Mutations in an antibody Fv against holo-[acyl-carrier protein] synthase

The target is holo-[acyl-carrier protein] synthase from Methanohalophilus, or possibly one domain of it. The site combines helical and loop residues, many of them charged. All structures and binding effects described here are computed, not measured.

Target sequence: MNLSNNITNFGVGTDIEAIERFNNYNMSGDSNFLRSIFSESELEYCFSKESPANHLAVRFVGKESVIKALYSIGIENVFYRDIEILNKSNGVPYIKLDDMYKNIQFQISLSHSKENAIAFVIAMEVTDNE

Starting Fv: VH: QVQLVESGAEVKKPGSSVKVSCKASGGTFSNYAYSWVRQAPGRGLEWMGRFLIKYDKTNYAQNFPGRVTITADKSTSTVYMELRSLTSDDTAVYYCARSFLYSPLDVWGQGTMVTVSS VL: AIRMTQSPSTLSASVGDRVTITCRASQTISIFVAWYQQKPGKAPKLLIYDIRKLQSGVPSRFSGSGSGTEFTLTISSLQPDDFATYYCQQYYDLDQWTFGQGTRLEIK

Structure prediction before any mutation:
Amino acid sequence: MNLSNNITNFGVGTDIEAIERFNNYNMSGDSNFLRSIFSESELEYCFSKESPANHLAVRFVGKESVIKALYSIGIENVFYRDIEILNKSNGVPYIKLDDMYKNIQFQISLSHSKENAIAFVIAMEVTDNE
Amino acid sequence: QVQLVESGAEVKKPGSSVKVSCKASGGTFSNYAYSWVRQAPGRGLEWMGRFLIKYDKTNYAQNFPGRVTITADKSTSTVYMELRSLTSDDTAVYYCARSFLYSPLDVWGQGTMVTVSS
Amino acid sequence: AIRMTQSPSTLSASVGDRVTITCRASQTISIFVAWYQQKPGKAPKLLIYDIRKLQSGVPSRFSGSGSGTEFTLTISSLQPDDFATYYCQQYYDLDQWTFGQGTRLEIK
């Protein structure tokens, strides 16, 4: 966590979803349901994995948690595709968001069982120390 | 820096075919899709189809039934569009354009003028 | 095929003006709307995608908005470099991408 700025407000979001909701997609990236939620980069990554449904589900709940966290601090009308849930080289998840939200920093944790995926997000409004 | 360079202008007779090439440089060829878009003089843009290199998948616009073939040569990073059974209505500038999979067209070639006349 | 209808067909404006171009889709198309700029003799250039996302290198005076079947491109303060033809495009139907007929933005 890189807190070099003053935090002026924060919000929390969480979400849970059944992994089976994302079963049975035969993807070359052409499902309008999936395209309306996930970026082309996220779809490419998820469908490169042995079990795409797990990876789709954790990203979906991640996006829902970001939207909820932003809503709690007064930010509304965020598109799913404004939000990308990505992994660092060490596997740690992080959030990439459209530049219109550049004053918001995020922390995210993702988990799943056999049947469900969960996410927890903190959204922090920050100002520069100048 | 990504560039798409198309082959030179062509003059064709009605009933013949034309094949335009598009050479990609400055990026990873196999990660992208390549579309062909044409523009008749003074007219708007018309999408003709695409080739998604990574998936070896082609989609063709419905308004060119059986007349368009899009192919690629990975060893030369080149995409080709062949339009058959030409008529004067096919006189247009033919652009190749790149997208990341099904994203919009972010890099365009310079265009190839194809003139179809007797 | 999904029809994209732009208005106006031609727009005359002066440097510094705020201009708005509208694109209407014949059905709902989710967020799959892009805008392109084309200058005479040049290829189109992507400006905006997913309704409102600005393509890298595009000036912030360009913006997009809309939902459902109605979408707009706005230039907040027109510059000399902005006189061109503008096209909207839907990329919802992967088997038939379609463009609007174009809006020619001319110097007044």
């Amino acid at each position: 966590m890189n807190l070099s700025n003053n935090i002026t407000n924060f919000g929390v979001g969480t979400d849970i979803e059944a992994i089976e909701r994302f079963n049975n997609y035969n993807m070359s990236g052409d499902s309008n349901f999936l395209r309306s939620i996930f970026s082309e980069s996220e779809l490419e990554y998820c469908f490169s994995k042995e079990s795409p449904a797990n990876h789709l589900a954790v990203r979906f709940v991640g996006k829902e948690s970001v939207i909820k966290a932003l809503y709690s601090i007064g930010i509304e009308n965020v598109f799913y595709r404004d939000i990308e849930i990505l992994n660092k080289s060490n596997g740690v998840p992080y959030i990439k968001l459209d530049d219109m939200y550049k004053n918001i920093q995020f922390q995210i944790s993702l988990s799943h069982s056999k049947e469900n995926a969960i996410a927890f997000v903190i959204a922090m409004e920050v100002t520069d120390n100048e | 820096q990504v560039q798409l360079v198309e082959s030179g202008a062509e003059v064709k007779k009605p009933g013949s075919s034309v094949k335009v090439s598009c050479k990609a440089s400055g990026g990873t060829f196999s990660n992208y899709a390549y579309s062909w878009v044409r523009q008749a003089p003074g007219r708007g843009l018309e999408w003709m189809g695409r080739f998604l290199i990574k998936y070896d998948k082609t989609n063709y616009a419905q308004n060119f039934p059986g007349r368009v073939t899009i192919t690629a040569d990975k060893s030369t990073s080149t995409v080709y569009m062949e339009l058959r059974s030409l008529t004067s209505d096919d006189t247009a500038v033919y652009y190749c354009a790149r997208s990341f999979l099904y994203s919009p067209l972010d890099v365009w070639g310079q265009g190839t003028m194809v003139t179809v006349s007797s | 095929a999904i029809r994209m209808t732009q208005s106006p067909s031609t727009l005359s404006a002066s440097v510094g003006d705020r201009v708005t171009i509208t694109c209407r889709a014949s059905q709902t198309i989710s967020i799959f709307v892009a805008w392109y700029q084309q200058k005479p003799g040049k290829a189109p250039k992507l400006l905006i995608y997913d309704i409102r996302k600005l393509q890298s290198g595009v000036p912030s005076r360009f913006s997009g908005s809309g939902s459902g079947t109605e979408f707009t491109l706005t230039i907040s303060s027109l510059q000399p470099d902005d006189f061109a033809t503008y096209y909207c495009q839907q990329y919802y139907d992967l088997d038939q991408w379609t463009f609007g007929q174009g809006t020619r933005l001319e110097i007044k």

Numbering runs sequentially along each chain and follows no antibody scheme. The heavy chain faces the target's acidic D30, E40 and E44, while the light chain covers the target's R35 and the stretch around F79, R81 and D82. The starting Fv is the current lead until a variant improves on it.

Heavy-chain Y102R with light-chain F32D is predicted to bind far worse. Y102 lies against the target's D30 and E40, and F32 against its R35. The new charges look complementary, but the variant cannot be placed reliably, so its contacts are unknown. Losing the aromatic surfaces may cost more than the charges return.

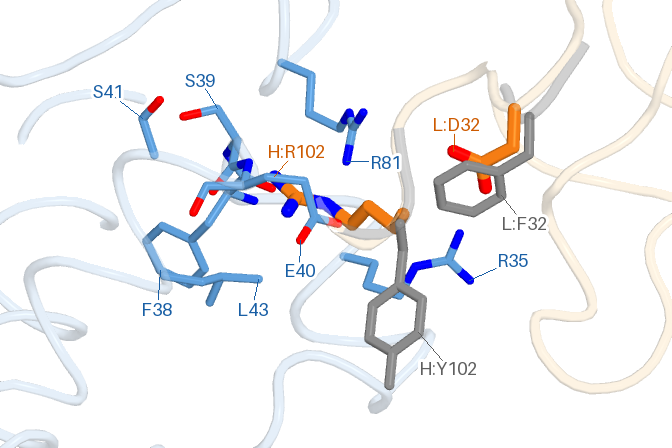
Heavy-chain Y102R and light-chain F32D on the earlier pose near target R35, E40 and R81, with old side chains gray, new ones orange and target residues blue. In every panel, a dashed line is a polar contact in that particular model; some don't hold up in repeat predictions, and the text doesn't count them.

Combining heavy-chain K54I and S103T with light-chain Y92K is expected to hurt badly, and no dependable pose emerges. In the lead, K54 forms a salt bridge with the target's E44, S103 grazes E40, and Y92 rests on N32 while hydrogen-bonding to R35 through the backbone. Isoleucine cannot keep the salt bridge, and lysine puts positive charge near R35; either could matter.

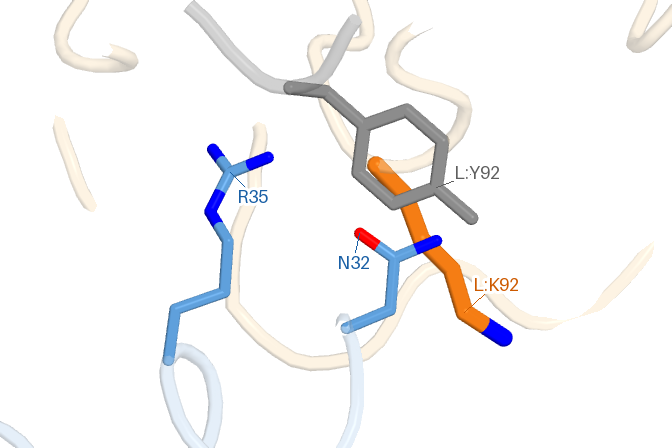
Light-chain Y92K with target N32 and R35.

Heavy-chain Y55R with Y102N is predicted to bind better. Y55 only leans on the target's S28, whereas R55 forms salt bridges with D30 and E44. N102 stays against E40, as the tyrosine did, and adds a hydrogen bond to D30 and a backbone hydrogen bond to E40. A cation and a hydrogen-bond donor both suit this acidic surface, though their shares cannot be separated. This variant becomes the current lead.

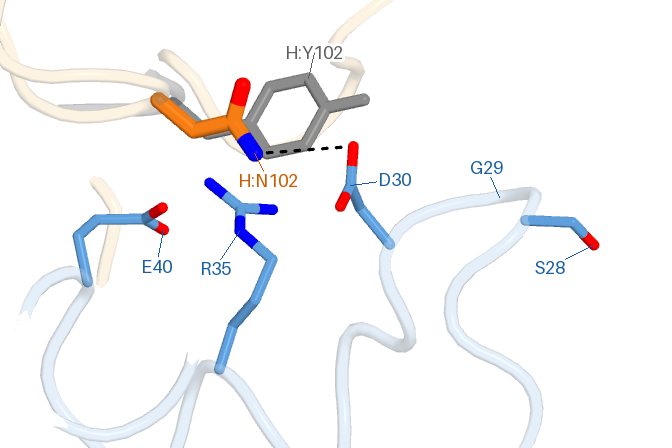
Heavy-chain Y102N with target S28, D30, R35 and E40.

Heavy-chain R55L, together with light-chain S30P and L94V, is strongly disfavored by the calculation. Leucine gives up the charge pairing with the target's D30 and E44. Valine shortens a side chain that reaches D30 and R35, and proline constrains a loop where S30 just brushes S36. With the binding mode unresolved, the cause remains open.

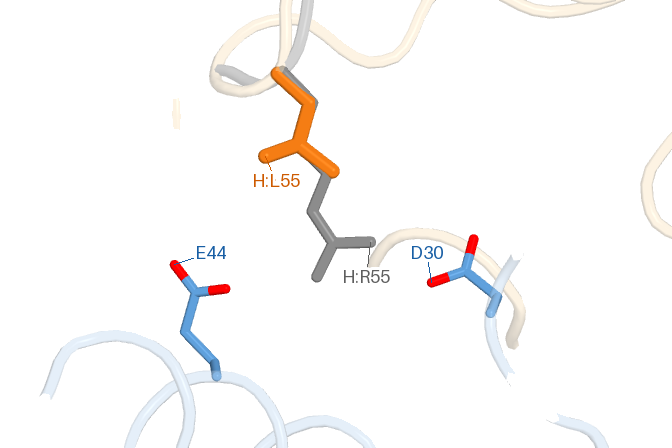
Heavy-chain R55L on the earlier pose, with target D30 and E44.

Heavy-chain F100Y with L101Y is predicted to destabilize the complex greatly. F100 sits against the target's E40 and S41, and L101 against E40 and E44. The tyrosines give no trustworthy pose, perhaps because their added bulk crowds CDR-H3 against this helical surface.

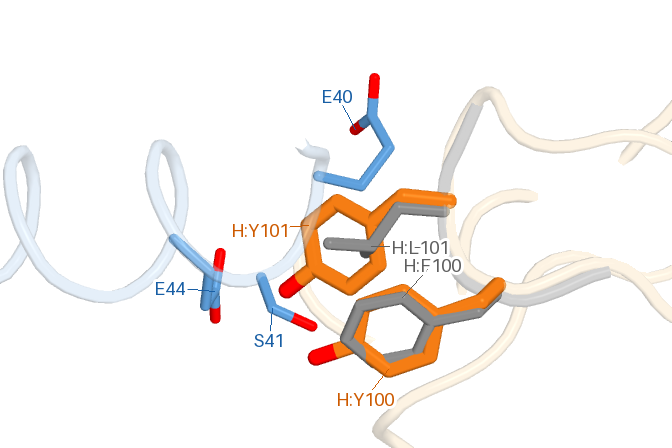
Heavy-chain F100Y and L101Y on the earlier pose, with target E40, S41 and E44.

Heavy-chain L101R with light-chain S30N and Q96G is expected to enhance affinity. Where leucine merely touches the target's E40 and E44, arginine forms salt bridges with both and also reaches L43. Light-chain position 30 still only skims S36, and position 96 has no steady contact before or after. Elsewhere, heavy-chain F100 gains contact with E44, light-chain I31 meets F79, and light-chain Y92 hydrogen-bonds to N32, while heavy-chain N102 loses its packing against E40. The arginine is the likeliest contributor, but it is not tested alone. All three mutations carry forward in the current lead.

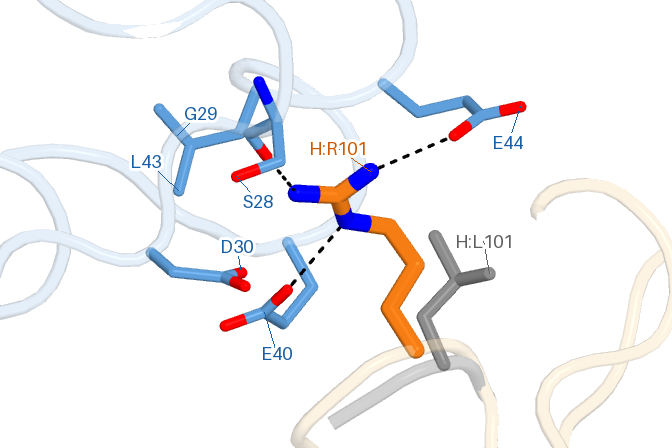
Heavy-chain L101R with target S28, E40, L43 and E44.

Light-chain K53L is predicted to bind much worse. The lysine hydrogen-bonds to the backbone of the target's R81 and lies against D82 and D98. With leucine the pose shifts, and the residue meets S36 instead. Light-chain I31 leaves F79, light-chain R52 loses its bond to the N77 backbone, and heavy-chain N102 loses its backbone bond to E40. The lysine, a positively charged donor beside acidic residues, appears to help hold the whole Fv in register.

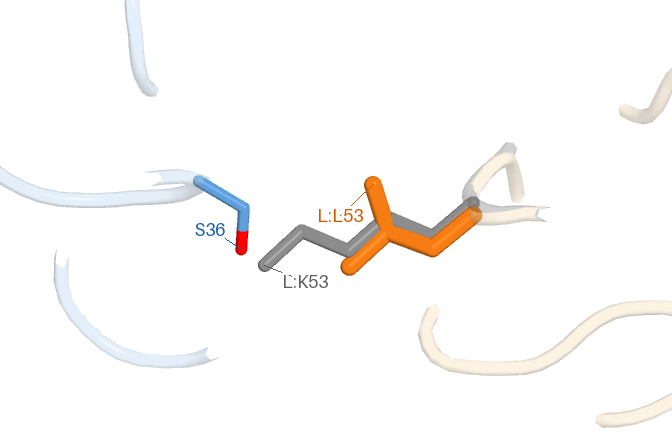
Light-chain K53L with target S36, the old binder laid onto the new pose.

Heavy-chain K54R and F100P, with light-chain Y92E, are expected to reduce affinity sharply, and the variant finds no convincing placement. Arginine keeps the charge that pairs with the target's E44, but proline removes the ring spanning E40, S41 and E44 and restricts the backbone. Glutamate replaces a tyrosine that both touches and hydrogen-bonds to N32. The lost rings are plausible causes, and K54R cannot be judged separately.

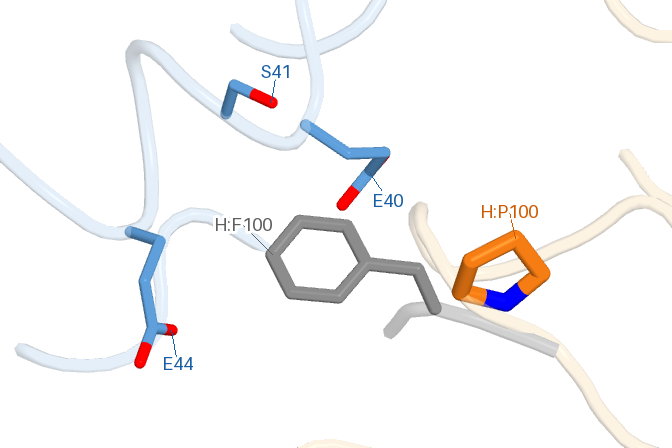
Heavy-chain F100P on the earlier pose, with target E40, S41 and E44.

The calculation heavily disfavors heavy-chain K54E with K57Y. These lysines form salt bridges with the target's E44 and D30, respectively. No reliable pose remains, which fits removing positive charge from an acidic patch and setting a carboxylate opposite E44.

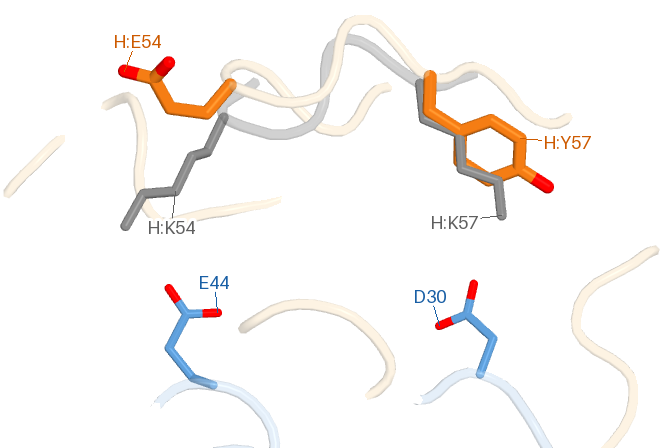
Heavy-chain K54E and K57Y on the earlier pose, with target D30 and E44.

Heavy-chain K54Y with light-chain R52Y is predicted to bind far worse, with no settled pose. K54 pairs with the target's E44. R52 forms a salt bridge with D82, hydrogen-bonds to Y101 and the N77 backbone, and lies along F79 and M100. Tyrosine can pack and donate a hydrogen bond, but replaces the charge at neither position.

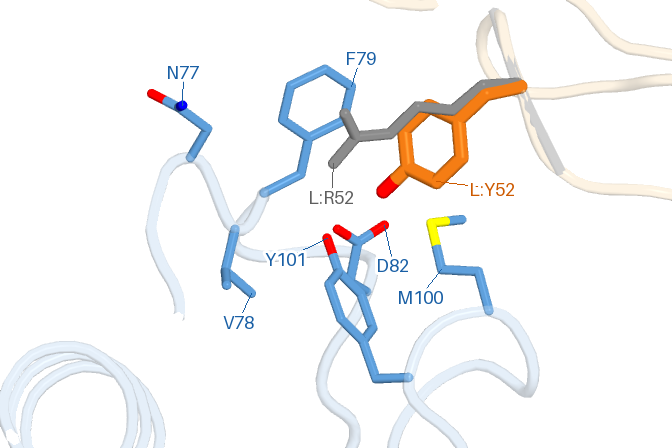
Light-chain R52Y on the earlier pose, with target N77, F79, D82, M100 and Y101.

Light-chain R52W alone is expected to hurt severely, leaving the placement uncertain. Tryptophan might seem suited to the target's F79 and M100, but it cannot form the salt bridge to D82 and is unlikely to bond to both N77 and Y101. The site seems to need arginine's combination of a slender stem and a charged, hydrogen-bonding tip.

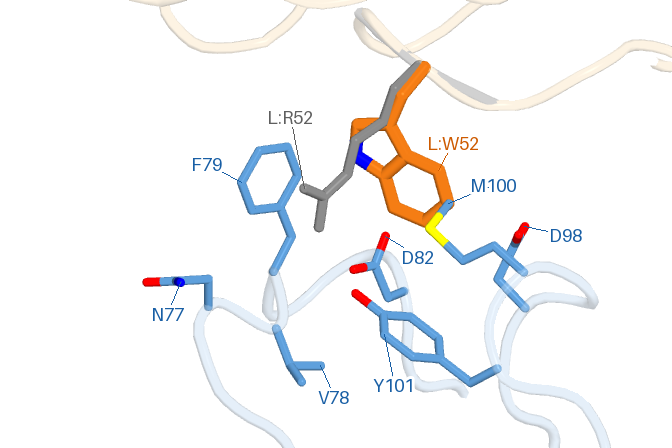
Light-chain R52W on the earlier pose, with target N77, F79, D82, M100 and Y101.

Light-chain N30I, R52I and L94E together are predicted to destabilize the complex substantially, and no credible pose is found. N30 has only a marginal contact with the target's S36. Isoleucine at 52 drops the polar links around D82, and glutamate at 94, where leucine touches D30 and R35, may be repelled by D30.

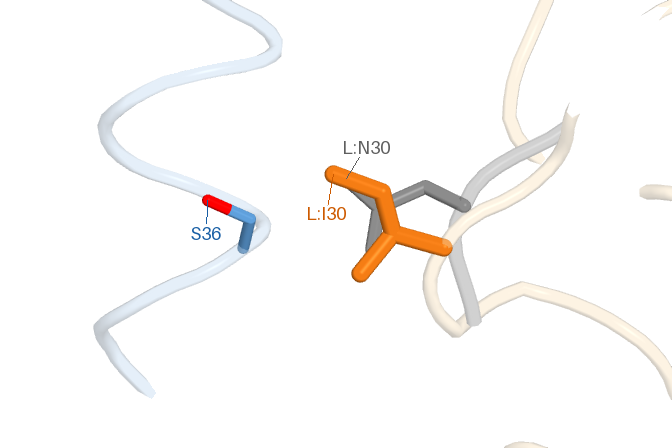
Light-chain N30I on the earlier pose, with target S36.

Light-chain N30G with R52L is expected to reduce affinity greatly, and its binding mode is undefined. Glycine gives up little at the target's S36, although it may loosen the loop. Leucine could cover F79 but offers nothing to D82, N77 or Y101, so losing the arginine is the more probable cause.

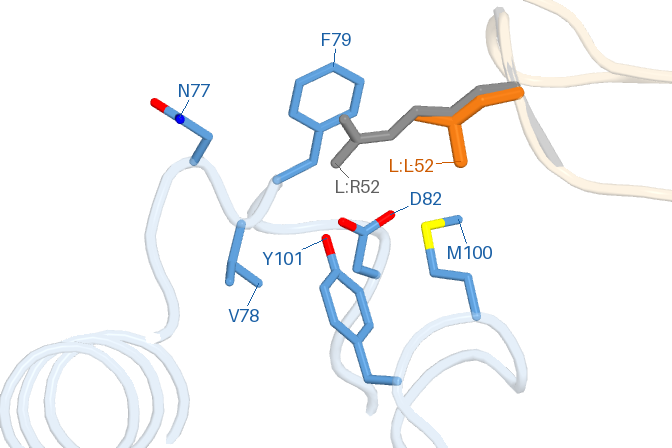
Light-chain R52L on the earlier pose, with target N77, F79, D82, M100 and Y101.

Heavy-chain R55Q and F100Y, with light-chain D50N, are strongly disfavored by the calculation and give no dependable placement. In the current lead, R55 pairs with the target's D30 and D50 with its R81; neutral amides cannot keep those salt bridges. The tyrosine adds a hydroxyl where F100 meets E40, S41 and E44, but its own effect is not isolated.

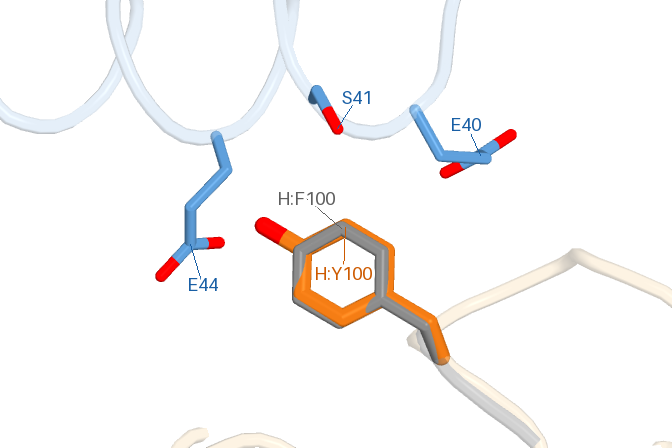
Heavy-chain F100Y on the earlier pose, with target E40, S41 and E44.

Heavy-chain S103D is predicted to stabilize the complex. Serine hardly reaches the target's E40, whereas aspartate sits against it and forms a salt bridge with R81. That pairing apparently outweighs the like charge of nearby E40. Neighboring heavy-chain N102 regains its packing against E40 and loses its backbone hydrogen bond there. The mutation joins the current lead.

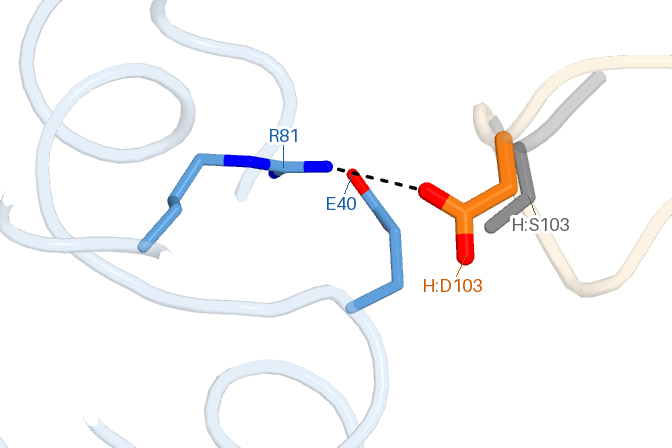
Heavy-chain S103D with target E40 and R81.

Light-chain D50R with R52W is predicted to bind much worse, without a reliable pose. D50R turns a salt-bridge partner of the target's R81 into a like charge, and R52W removes the arginine linking N77, D82 and Y101. Since R52W is strongly disfavored by itself, the cost of the charge reversal is unknown.

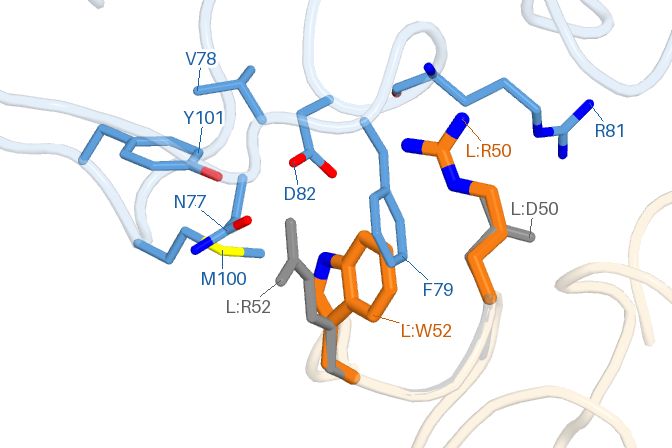
Light-chain D50R and R52W on the earlier pose, with target N77, F79, R81, D82 and Y101.

The best design carries heavy-chain Y55R, L101R, Y102N and S103D with light-chain S30N and Q96G. It is predicted to bind far better than the start, and its interface is modelled with confidence.

Final Fv: VH: QVQLVESGAEVKKPGSSVKVSCKASGGTFSNYAYSWVRQAPGRGLEWMGRFLIKRDKTNYAQNFPGRVTITADKSTSTVYMELRSLTSDDTAVYYCARSFRNDPLDVWGQGTMVTVSS VL: AIRMTQSPSTLSASVGDRVTITCRASQTINIFVAWYQQKPGKAPKLLIYDIRKLQSGVPSRFSGSGSGTEFTLTISSLQPDDFATYYCQQYYDLDGWTFGQGTRLEIK

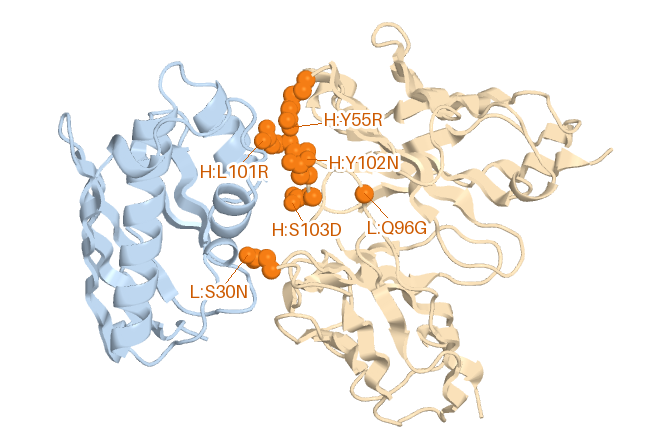
The final complex, with the target pale blue, the binder pale orange and side chains that differ from the start as orange spheres.

The predictions favor positive charge facing the target's D30, E40 and E44, supplied by heavy-chain K54, R55, K57 and R101, with a small hydrogen-bond donor, heavy-chain N102, beside D30. The target's R81 is best met by carboxylates, at heavy-chain 103 and light-chain 50. Around the target's D82, the favored side chains are long, basic hydrogen-bond donors, light-chain R52 and K53. The evidence is most direct for these two and for heavy-chain D103, because each position was mutated alone.

The favored designs also keep aromatic or aliphatic packing: heavy-chain F100 on the target's E40 to E44 stretch, light-chain I31 and I51 on F79, and light-chain F32, Y92 and L94 around N32 and R35. Support for these is weaker, since they were changed only in combination or not at all. The predictions argue against replacing the basic residues with hydrophobic or aromatic ones, neutralizing or reversing paired charges, and disturbing the ring at heavy-chain 100.